A methionine at the very start of the target's chain marks one end of the binding site, which continues across neighboring β-strands. The target is an archaeal sulfurtransferase of the TusA family, and the binder is a nanobody. None of these binders has been made or tested, so every structure and binding effect is a prediction.

Target sequence: MNIIDVRGDICPVPLLKCVKEIKKMKKGEILVVISDHPPAKRSIPIEMTEQGHKFKIYEKGPEFKIEIVVS

Starting nanobody: QVQLVESGGGLVQAGGSLRLSCAVSGRTSSVQLVGWFRQAPGKEREFVAGIVWSTGFSYVADSAKGRFTISRDNAKNSVYLQMDSLKPEDTALYYCAAQVPRDVLKVENDGYYDYWGQGTQVTVSS

Numbering is sequential along each chain, without an antibody scheme. At the start, the nanobody's CDR3 loop pairs its backbone with target Met1 and Ile3, while CDR2 meets target Arg7, Ile34, Lys60 and Lys65. All substitutions are in the binder.

## Step 1: positions 54 and 101

Ser54→Glu/Pro101→Asp improves predicted binding and becomes the running best. In CDR2, the serine's hydrogen bond to target Arg7 gives way to packing and a salt bridge, although binder Gln32 loses its hydrogen bond to target Asp5. Position 101 in CDR3 has no steady contact in either form. The charge pair is the likelier cause, but neither substitution is tried alone.

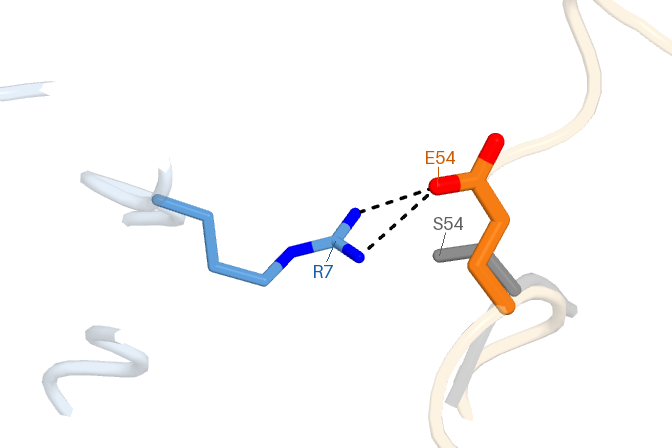
Ser54→Glu beside target Arg7, with the old side chain gray, the new one orange and the target blue. The close-ups each come from a single predicted structure, whose polar contacts are dashed; only those that persist from model to model count as bonds in the text.

## Step 2: position 57

Phe57→Trp gives a better predicted binder and is carried forward. Both rings lie against target Ile34, Lys60 and Lys65, but in this model the tryptophan exchanges Phe64 for Tyr58 and Glu59. Its broader ring probably covers more of the isoleucine and the hydrocarbon stems of the lysines.

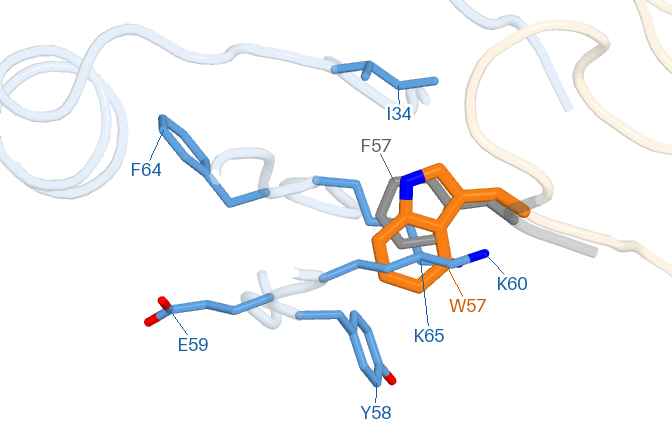
Phe57→Trp among target Ile34, Tyr58, Glu59, Lys60, Phe64 and Lys65.

## Step 3: position 57

With Trp57→Gln, predicted affinity falls sharply. The model can no longer place the binder reliably, so there are no new contacts to read. A flexible, polar amide is presumably a poor replacement for an aromatic face over target Ile34. Trp57 stays.

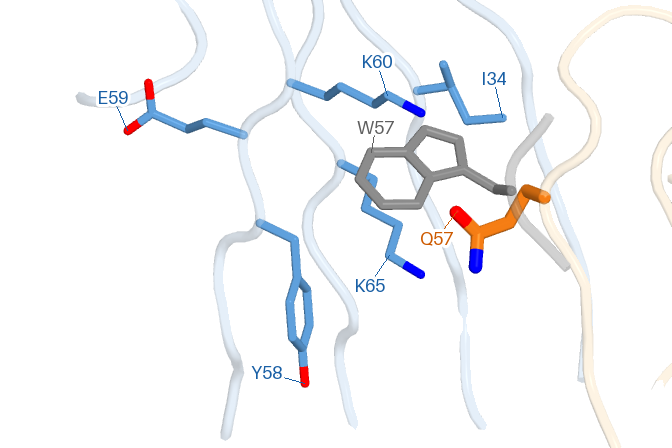
Trp57→Gln with target Ile34, Tyr58, Glu59, Lys60 and Lys65.

## Step 4: positions 59 and 105

Tyr59→Phe/Leu105→Arg reduces predicted binding and is dropped. In CDR2, Phe59 adds contact with target Val32 but lacks the hydroxyl that bonded to Lys65. In CDR3, Arg105 keeps its hold on target Ile3 and forms a salt bridge with Asp5. Meanwhile binder Glu54 loses its bridge to target Arg7 and sits near the like-charged Asp5, so the new charge pair may cost more than it brings.

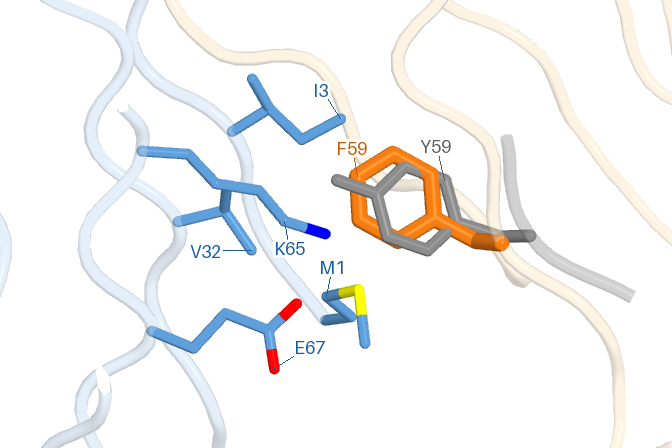
Tyr59→Phe with target Met1, Ile3, Val32, Lys65 and Glu67.

## Step 5: position 106

Lys106→Arg is less likely to bind, by the model. The CDR3 lysine rests against target Asn2, whereas arginine only grazes Met1 and Asn2. Their charge is the same, which suggests a poorer fit of shape. Lys106 is retained.

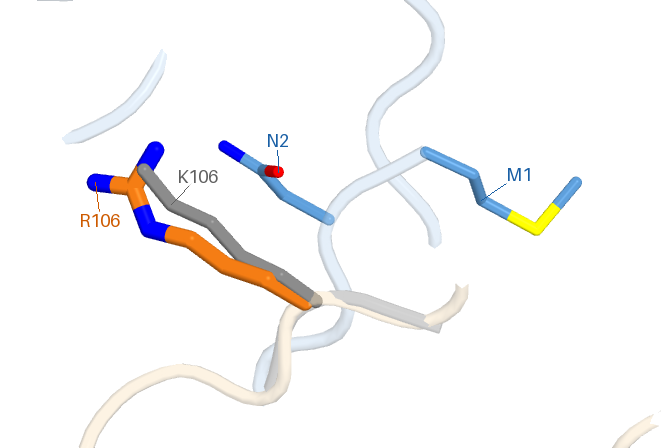
Lys106→Arg beside target Met1 and Asn2.

## Step 6: positions 55 and 99

Predicted affinity rises with Thr55→Val/Gln99→Glu, and both substitutions join the running best. Like threonine, Val55 in CDR2 contacts target Arg7 and Glu63 and hydrogen-bonds through its backbone to Lys60. Position 99 in CDR3 makes no lasting contact before or after, and binder Tyr59 slips off target Ile3. These contacts do not explain the gain.

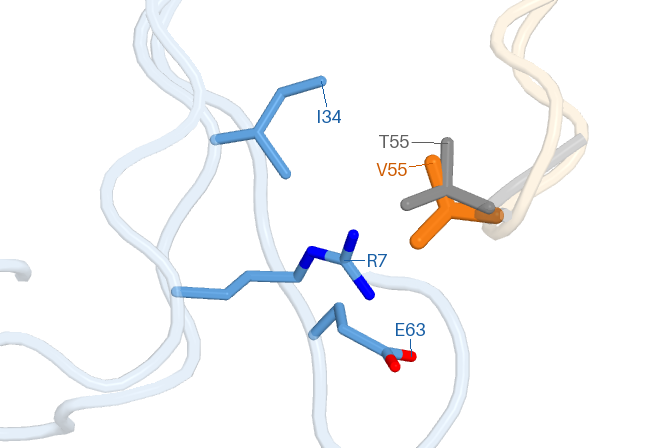
Thr55→Val near target Arg7, Ile34 and Glu63.

## Step 7: positions 52 and 56

Val52→Phe/Gly56→Glu makes a much poorer predicted binder and is discarded. Phe52 reaches beyond target Ile34 to Asp5 and Arg7, and Glu56 preserves the backbone bond to target Lys60. Binder Tyr59 regains target Ile3 but loses its hydrogen bond to Lys65. The added bulk may shift CDR2 unfavorably even as it creates contacts.

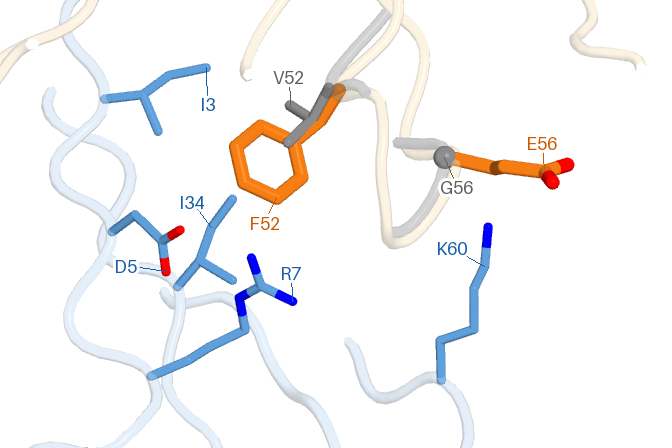
Val52→Phe/Gly56→Glu with target Ile3, Asp5, Arg7, Ile34 and Lys60.

## Step 8: positions 104 and 108

After Val104→Gln/Glu108→Ile, predicted binding is greatly reduced, and no dependable complex emerges. In the running best, which stands, Val104 nestles against target Asn2, Ile4 and the helical Glu21, while Glu108 hydrogen-bonds to the backbone of target Met1. Glutamine makes a compact nonpolar contact polar, and isoleucine's side chain cannot hydrogen-bond. Either could be responsible.

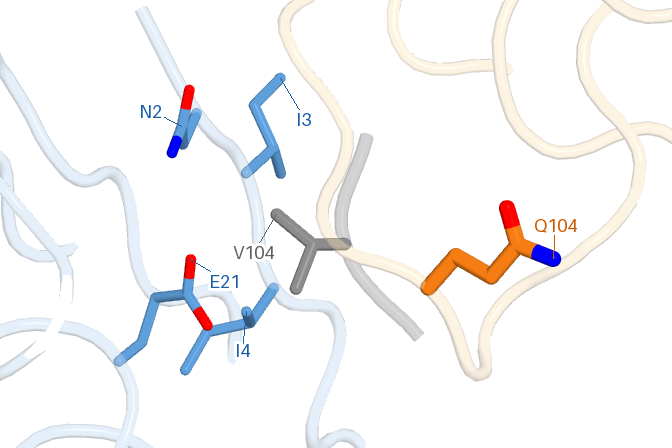
Val104→Gln laid onto the earlier pose, with target Asn2, Ile3, Ile4 and Glu21.

## Step 9: positions 59 and 108

Tyr59→Phe/Glu108→Asp lowers predicted affinity and is not kept. Phe59 picks up target Ile3 and Val32 but again forfeits the bond to Lys65. The shorter Asp108 still bonds to the backbone of target Met1, yet no longer lies against that residue. The extra nonpolar contact apparently fails to offset these losses.

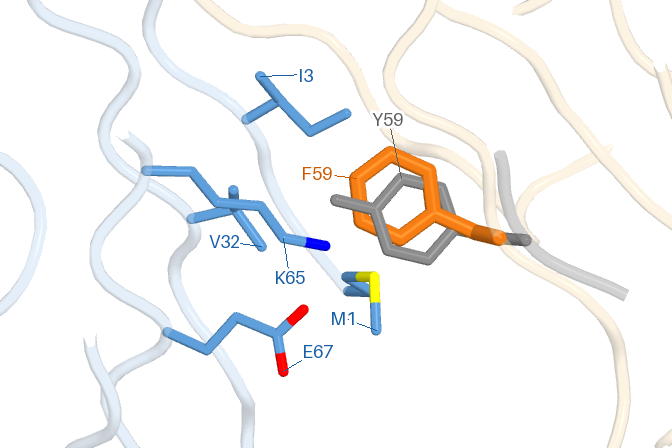
Tyr59→Phe among target Met1, Ile3, Val32, Lys65 and Glu67.

## Step 10: positions 59 and 105

By the model, Tyr59→Ile/Leu105→Ser is far less likely to bind, and it is set aside. Its position on the target is uncertain. Isoleucine cannot reproduce the tyrosine's bond to target Lys65, and serine offers Ile3 little nonpolar surface, so both loops may lose their grip.

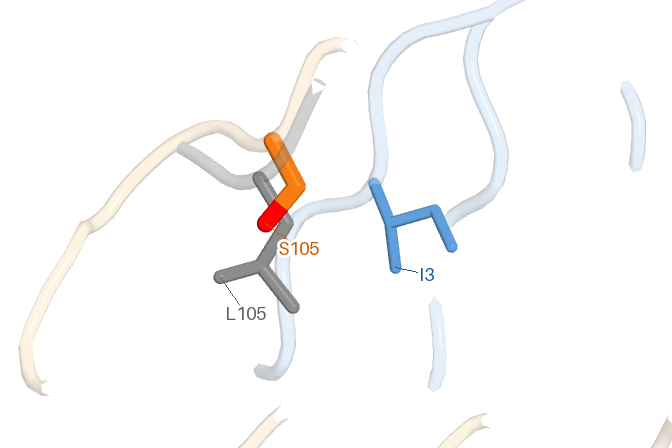
Leu105→Ser laid onto the earlier pose, beside target Ile3.

## Step 11: position 104

Val104→Pro alone causes a steep fall in predicted affinity, leaving no trustworthy binding arrangement. Proline is also nonpolar, but its ring restricts the backbone. That may disturb the fit against target Asn2, Ile4 and Glu21, or the adjacent pairing of binder Leu105 with target Ile3. Val104 remains.

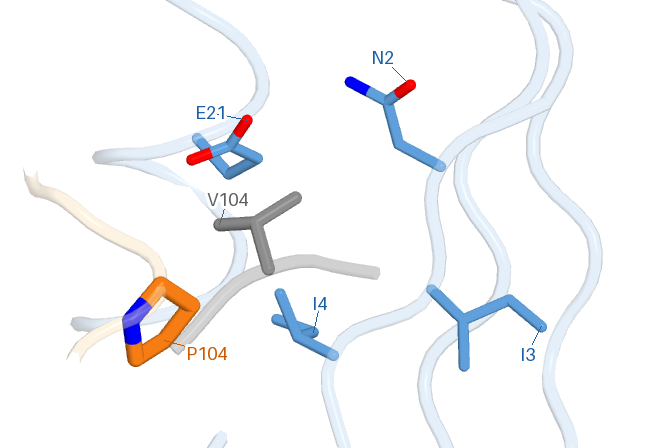
Val104→Pro laid onto the earlier pose, with target Asn2, Ile3, Ile4 and Glu21.

## Step 12: positions 54 and 59

Glu54→Asp/Tyr59→Arg is a far poorer predicted binder and goes no further. Asp54 maintains the salt bridge to target Arg7. Arg59 still touches target Met1 but loses the hydrogen bond to Lys65. Replacing an aromatic ring with a positive charge near that lysine is a plausible cause, though the shorter acid may contribute.

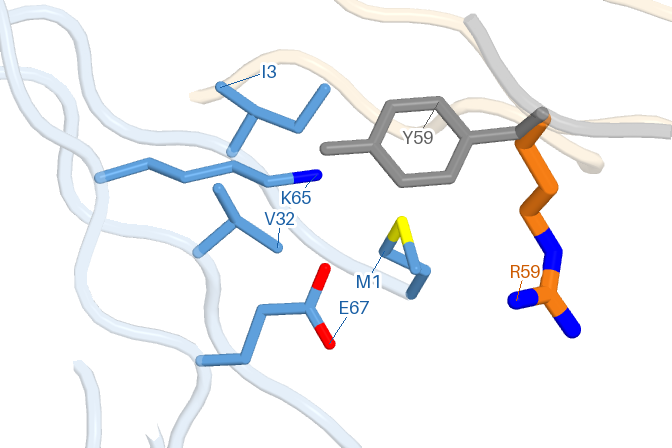
Tyr59→Arg with target Met1, Ile3, Val32, Lys65 and Glu67.

## Step 13: positions 57 and 105

Predicted binding is strongly reduced by Trp57→Gln/Leu105→Ile, and the running best is unchanged. The model finds no convincing placement. Removing the ring over target Ile34 had that effect by itself in step 3, so this result says little about how isoleucine suits target Ile3.

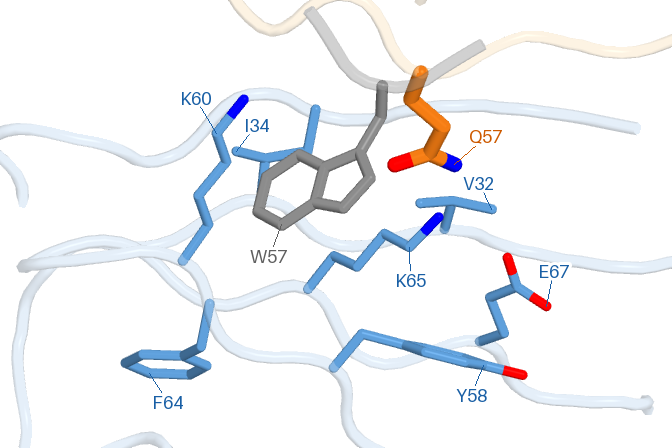
Trp57→Gln amid target residues including Ile34, Lys60, Phe64 and Lys65.

## Step 14: positions 59 and 105

With Tyr59→Asn/Leu105→Met, predicted affinity falls a long way, and neither is adopted. Met105 preserves both the backbone pairing and the side-chain contact with target Ile3. Asn59 keeps target Met1 but no longer bonds to Lys65. The visible loss is at position 59, although the more flexible methionine may also carry a cost.

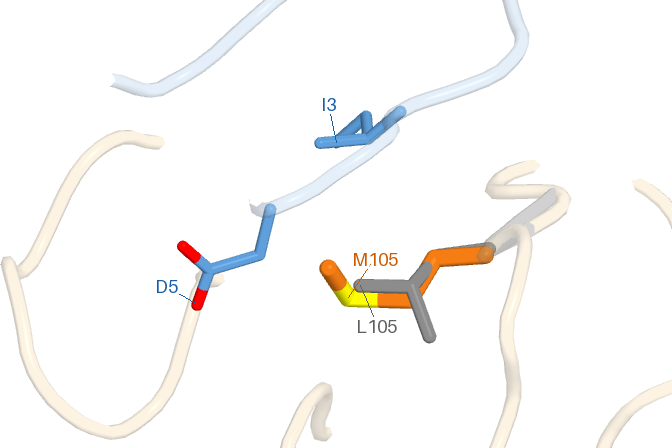
Leu105→Met beside target Ile3 and Asp5.

## Step 15: positions 52 and 105

Val52→Phe/Leu105→Ser leaves the design much less likely to bind, by the model, and is rejected. The complex is too uncertain to show contacts. Crowding near target Ile34 and reduced cover of Ile3 are both possible. Each substitution has already appeared in another unfavorable pair, but neither is isolated.

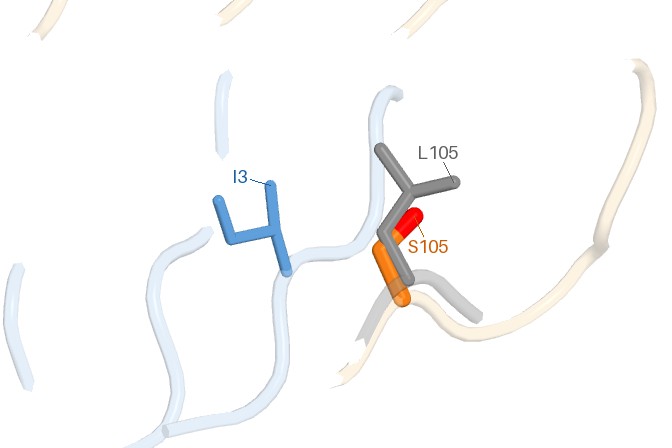
Leu105→Ser placed on the earlier pose, next to target Ile3.

## Step 16: positions 105 and 107

Leu105→Trp/Val107→Ile greatly reduces predicted binding and is left behind. Trp105 holds on to target Ile3 and extends to Asp5. Ile107 still contacts target Met1 and Ile3, but its backbone bond to Met1 is gone, and binder Val55 parts from target Arg7. Larger side chains may pry CDR3 away from the end of the target's chain.

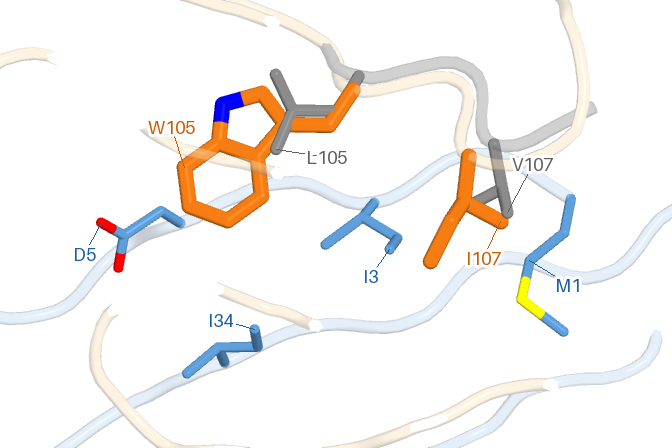
Leu105→Trp/Val107→Ile with target Met1, Ile3, Asp5 and Ile34.

## Step 17: positions 103 and 105

Asp103→Arg/Leu105→Gly yields a much poorer predicted binder, so the running best stands. Position 103 only brushes the target in either form. Gly105 keeps the backbone bond to target Ile3 but has no side chain to cover it. Binder Arg102 gains target Asp5, while binder Val104 and Val55 lose target Asn2 and Arg7, respectively. Backbone pairing seems insufficient without the surrounding packing.

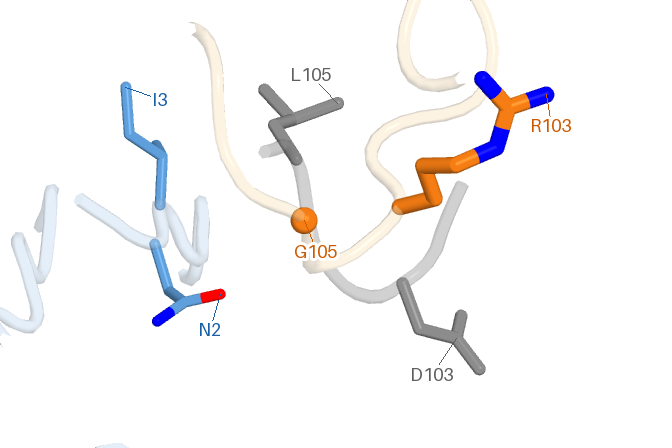
Asp103→Arg/Leu105→Gly near target Asn2 and Ile3.

## Step 18: positions 55 and 59

Predicted affinity drops heavily with Val55→Gln/Tyr59→Lys, which is not carried forward. Gln55 trades target Arg7 and Glu63 for Ile34, keeping its backbone bond to Lys60. Lys59 retains target Met1 without the bond to Lys65, and binder Arg72 now approaches target Lys60. Repulsion between positive charges may compound the lost hydrogen bond.

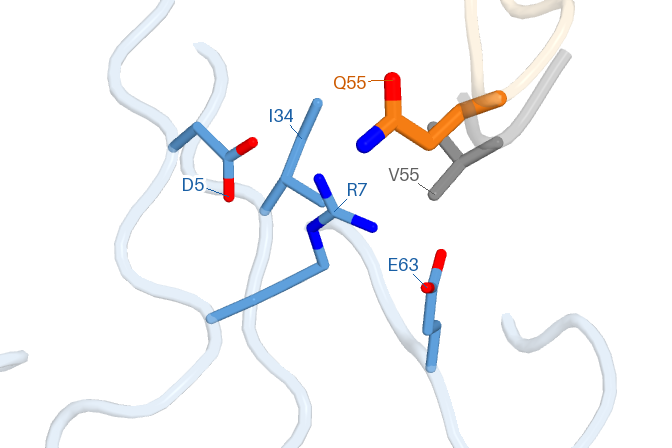
Val55→Gln with target Asp5, Arg7, Ile34 and Glu63.

## Step 19: positions 106 and 108

Lys106→Leu/Glu108→Leu is far less likely to bind, by the model, and is dropped. Leu106 still rests on target Asn2, but Leu108 scarcely reaches target Met1 and loses the hydrogen bond to its backbone. This points to position 108, where an acid could also complement the target's positively charged amino terminus, though the pair prevents a firm assignment.

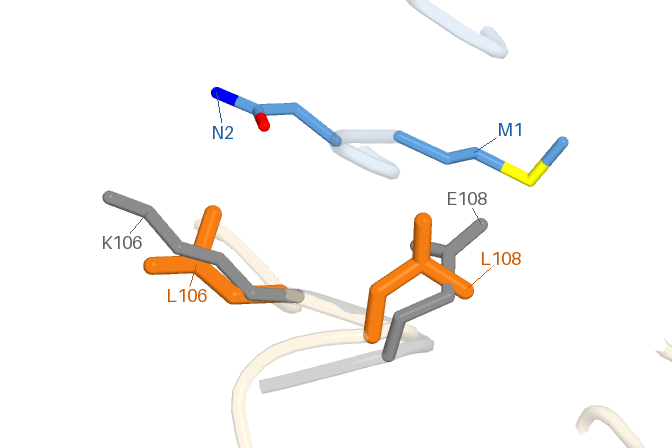
Lys106→Leu/Glu108→Leu beside target Met1 and Asn2.

## The overall best

The design from step 6, carrying Ser54→Glu/Thr55→Val/Phe57→Trp/Gln99→Glu/Pro101→Asp, is the overall best. It is a far better predicted binder than the start, with a confidently modelled interface.

Final nanobody: QVQLVESGGGLVQAGGSLRLSCAVSGRTSSVQLVGWFRQAPGKEREFVAGIVWEVGWSYVADSAKGRFTISRDNAKNSVYLQMDSLKPEDTALYYCAAEVDRDVLKVENDGYYDYWGQGTQVTVSS

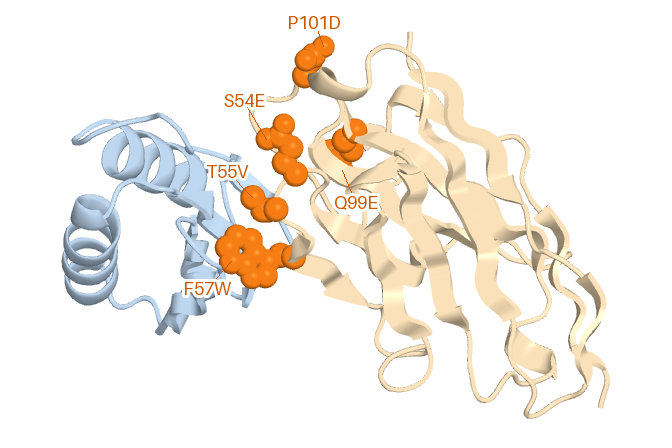
The final complex, with the target pale blue, the binder pale orange and side chains that differ from the start as orange spheres.

## What this target wants

In CDR2, the predictions favor a broad aromatic ring at position 57 over target Ile34, Lys60 and Lys65. Single substitutions put tryptophan above phenylalanine and far above glutamine. Paired substitutions, which are weaker evidence, support glutamate at 54 opposite target Arg7, compact valines at 52 and 55, and tyrosine at 59, touching target Met1 while bonding to Lys65. Every variant lacking that tyrosine fares worse.

In CDR3, the predictions favor backbone pairing of Leu105 and Val107 with target Ile3 and Met1, supported by moderately sized nonpolar side chains. Valine is preferred to proline at 104, and lysine to arginine at 106. Glutamate at 108 appears useful because it both contacts target Met1 and bonds to its backbone.

The models argue against removing either CDR2 aromatic ring, adding bulk at 52 and 56, shrinking or enlarging Leu105, placing a positive charge at 59, or making 108 nonpolar. They also disfavor gaining new contacts at the expense of the hydrogen bonds to target Lys65 and Met1.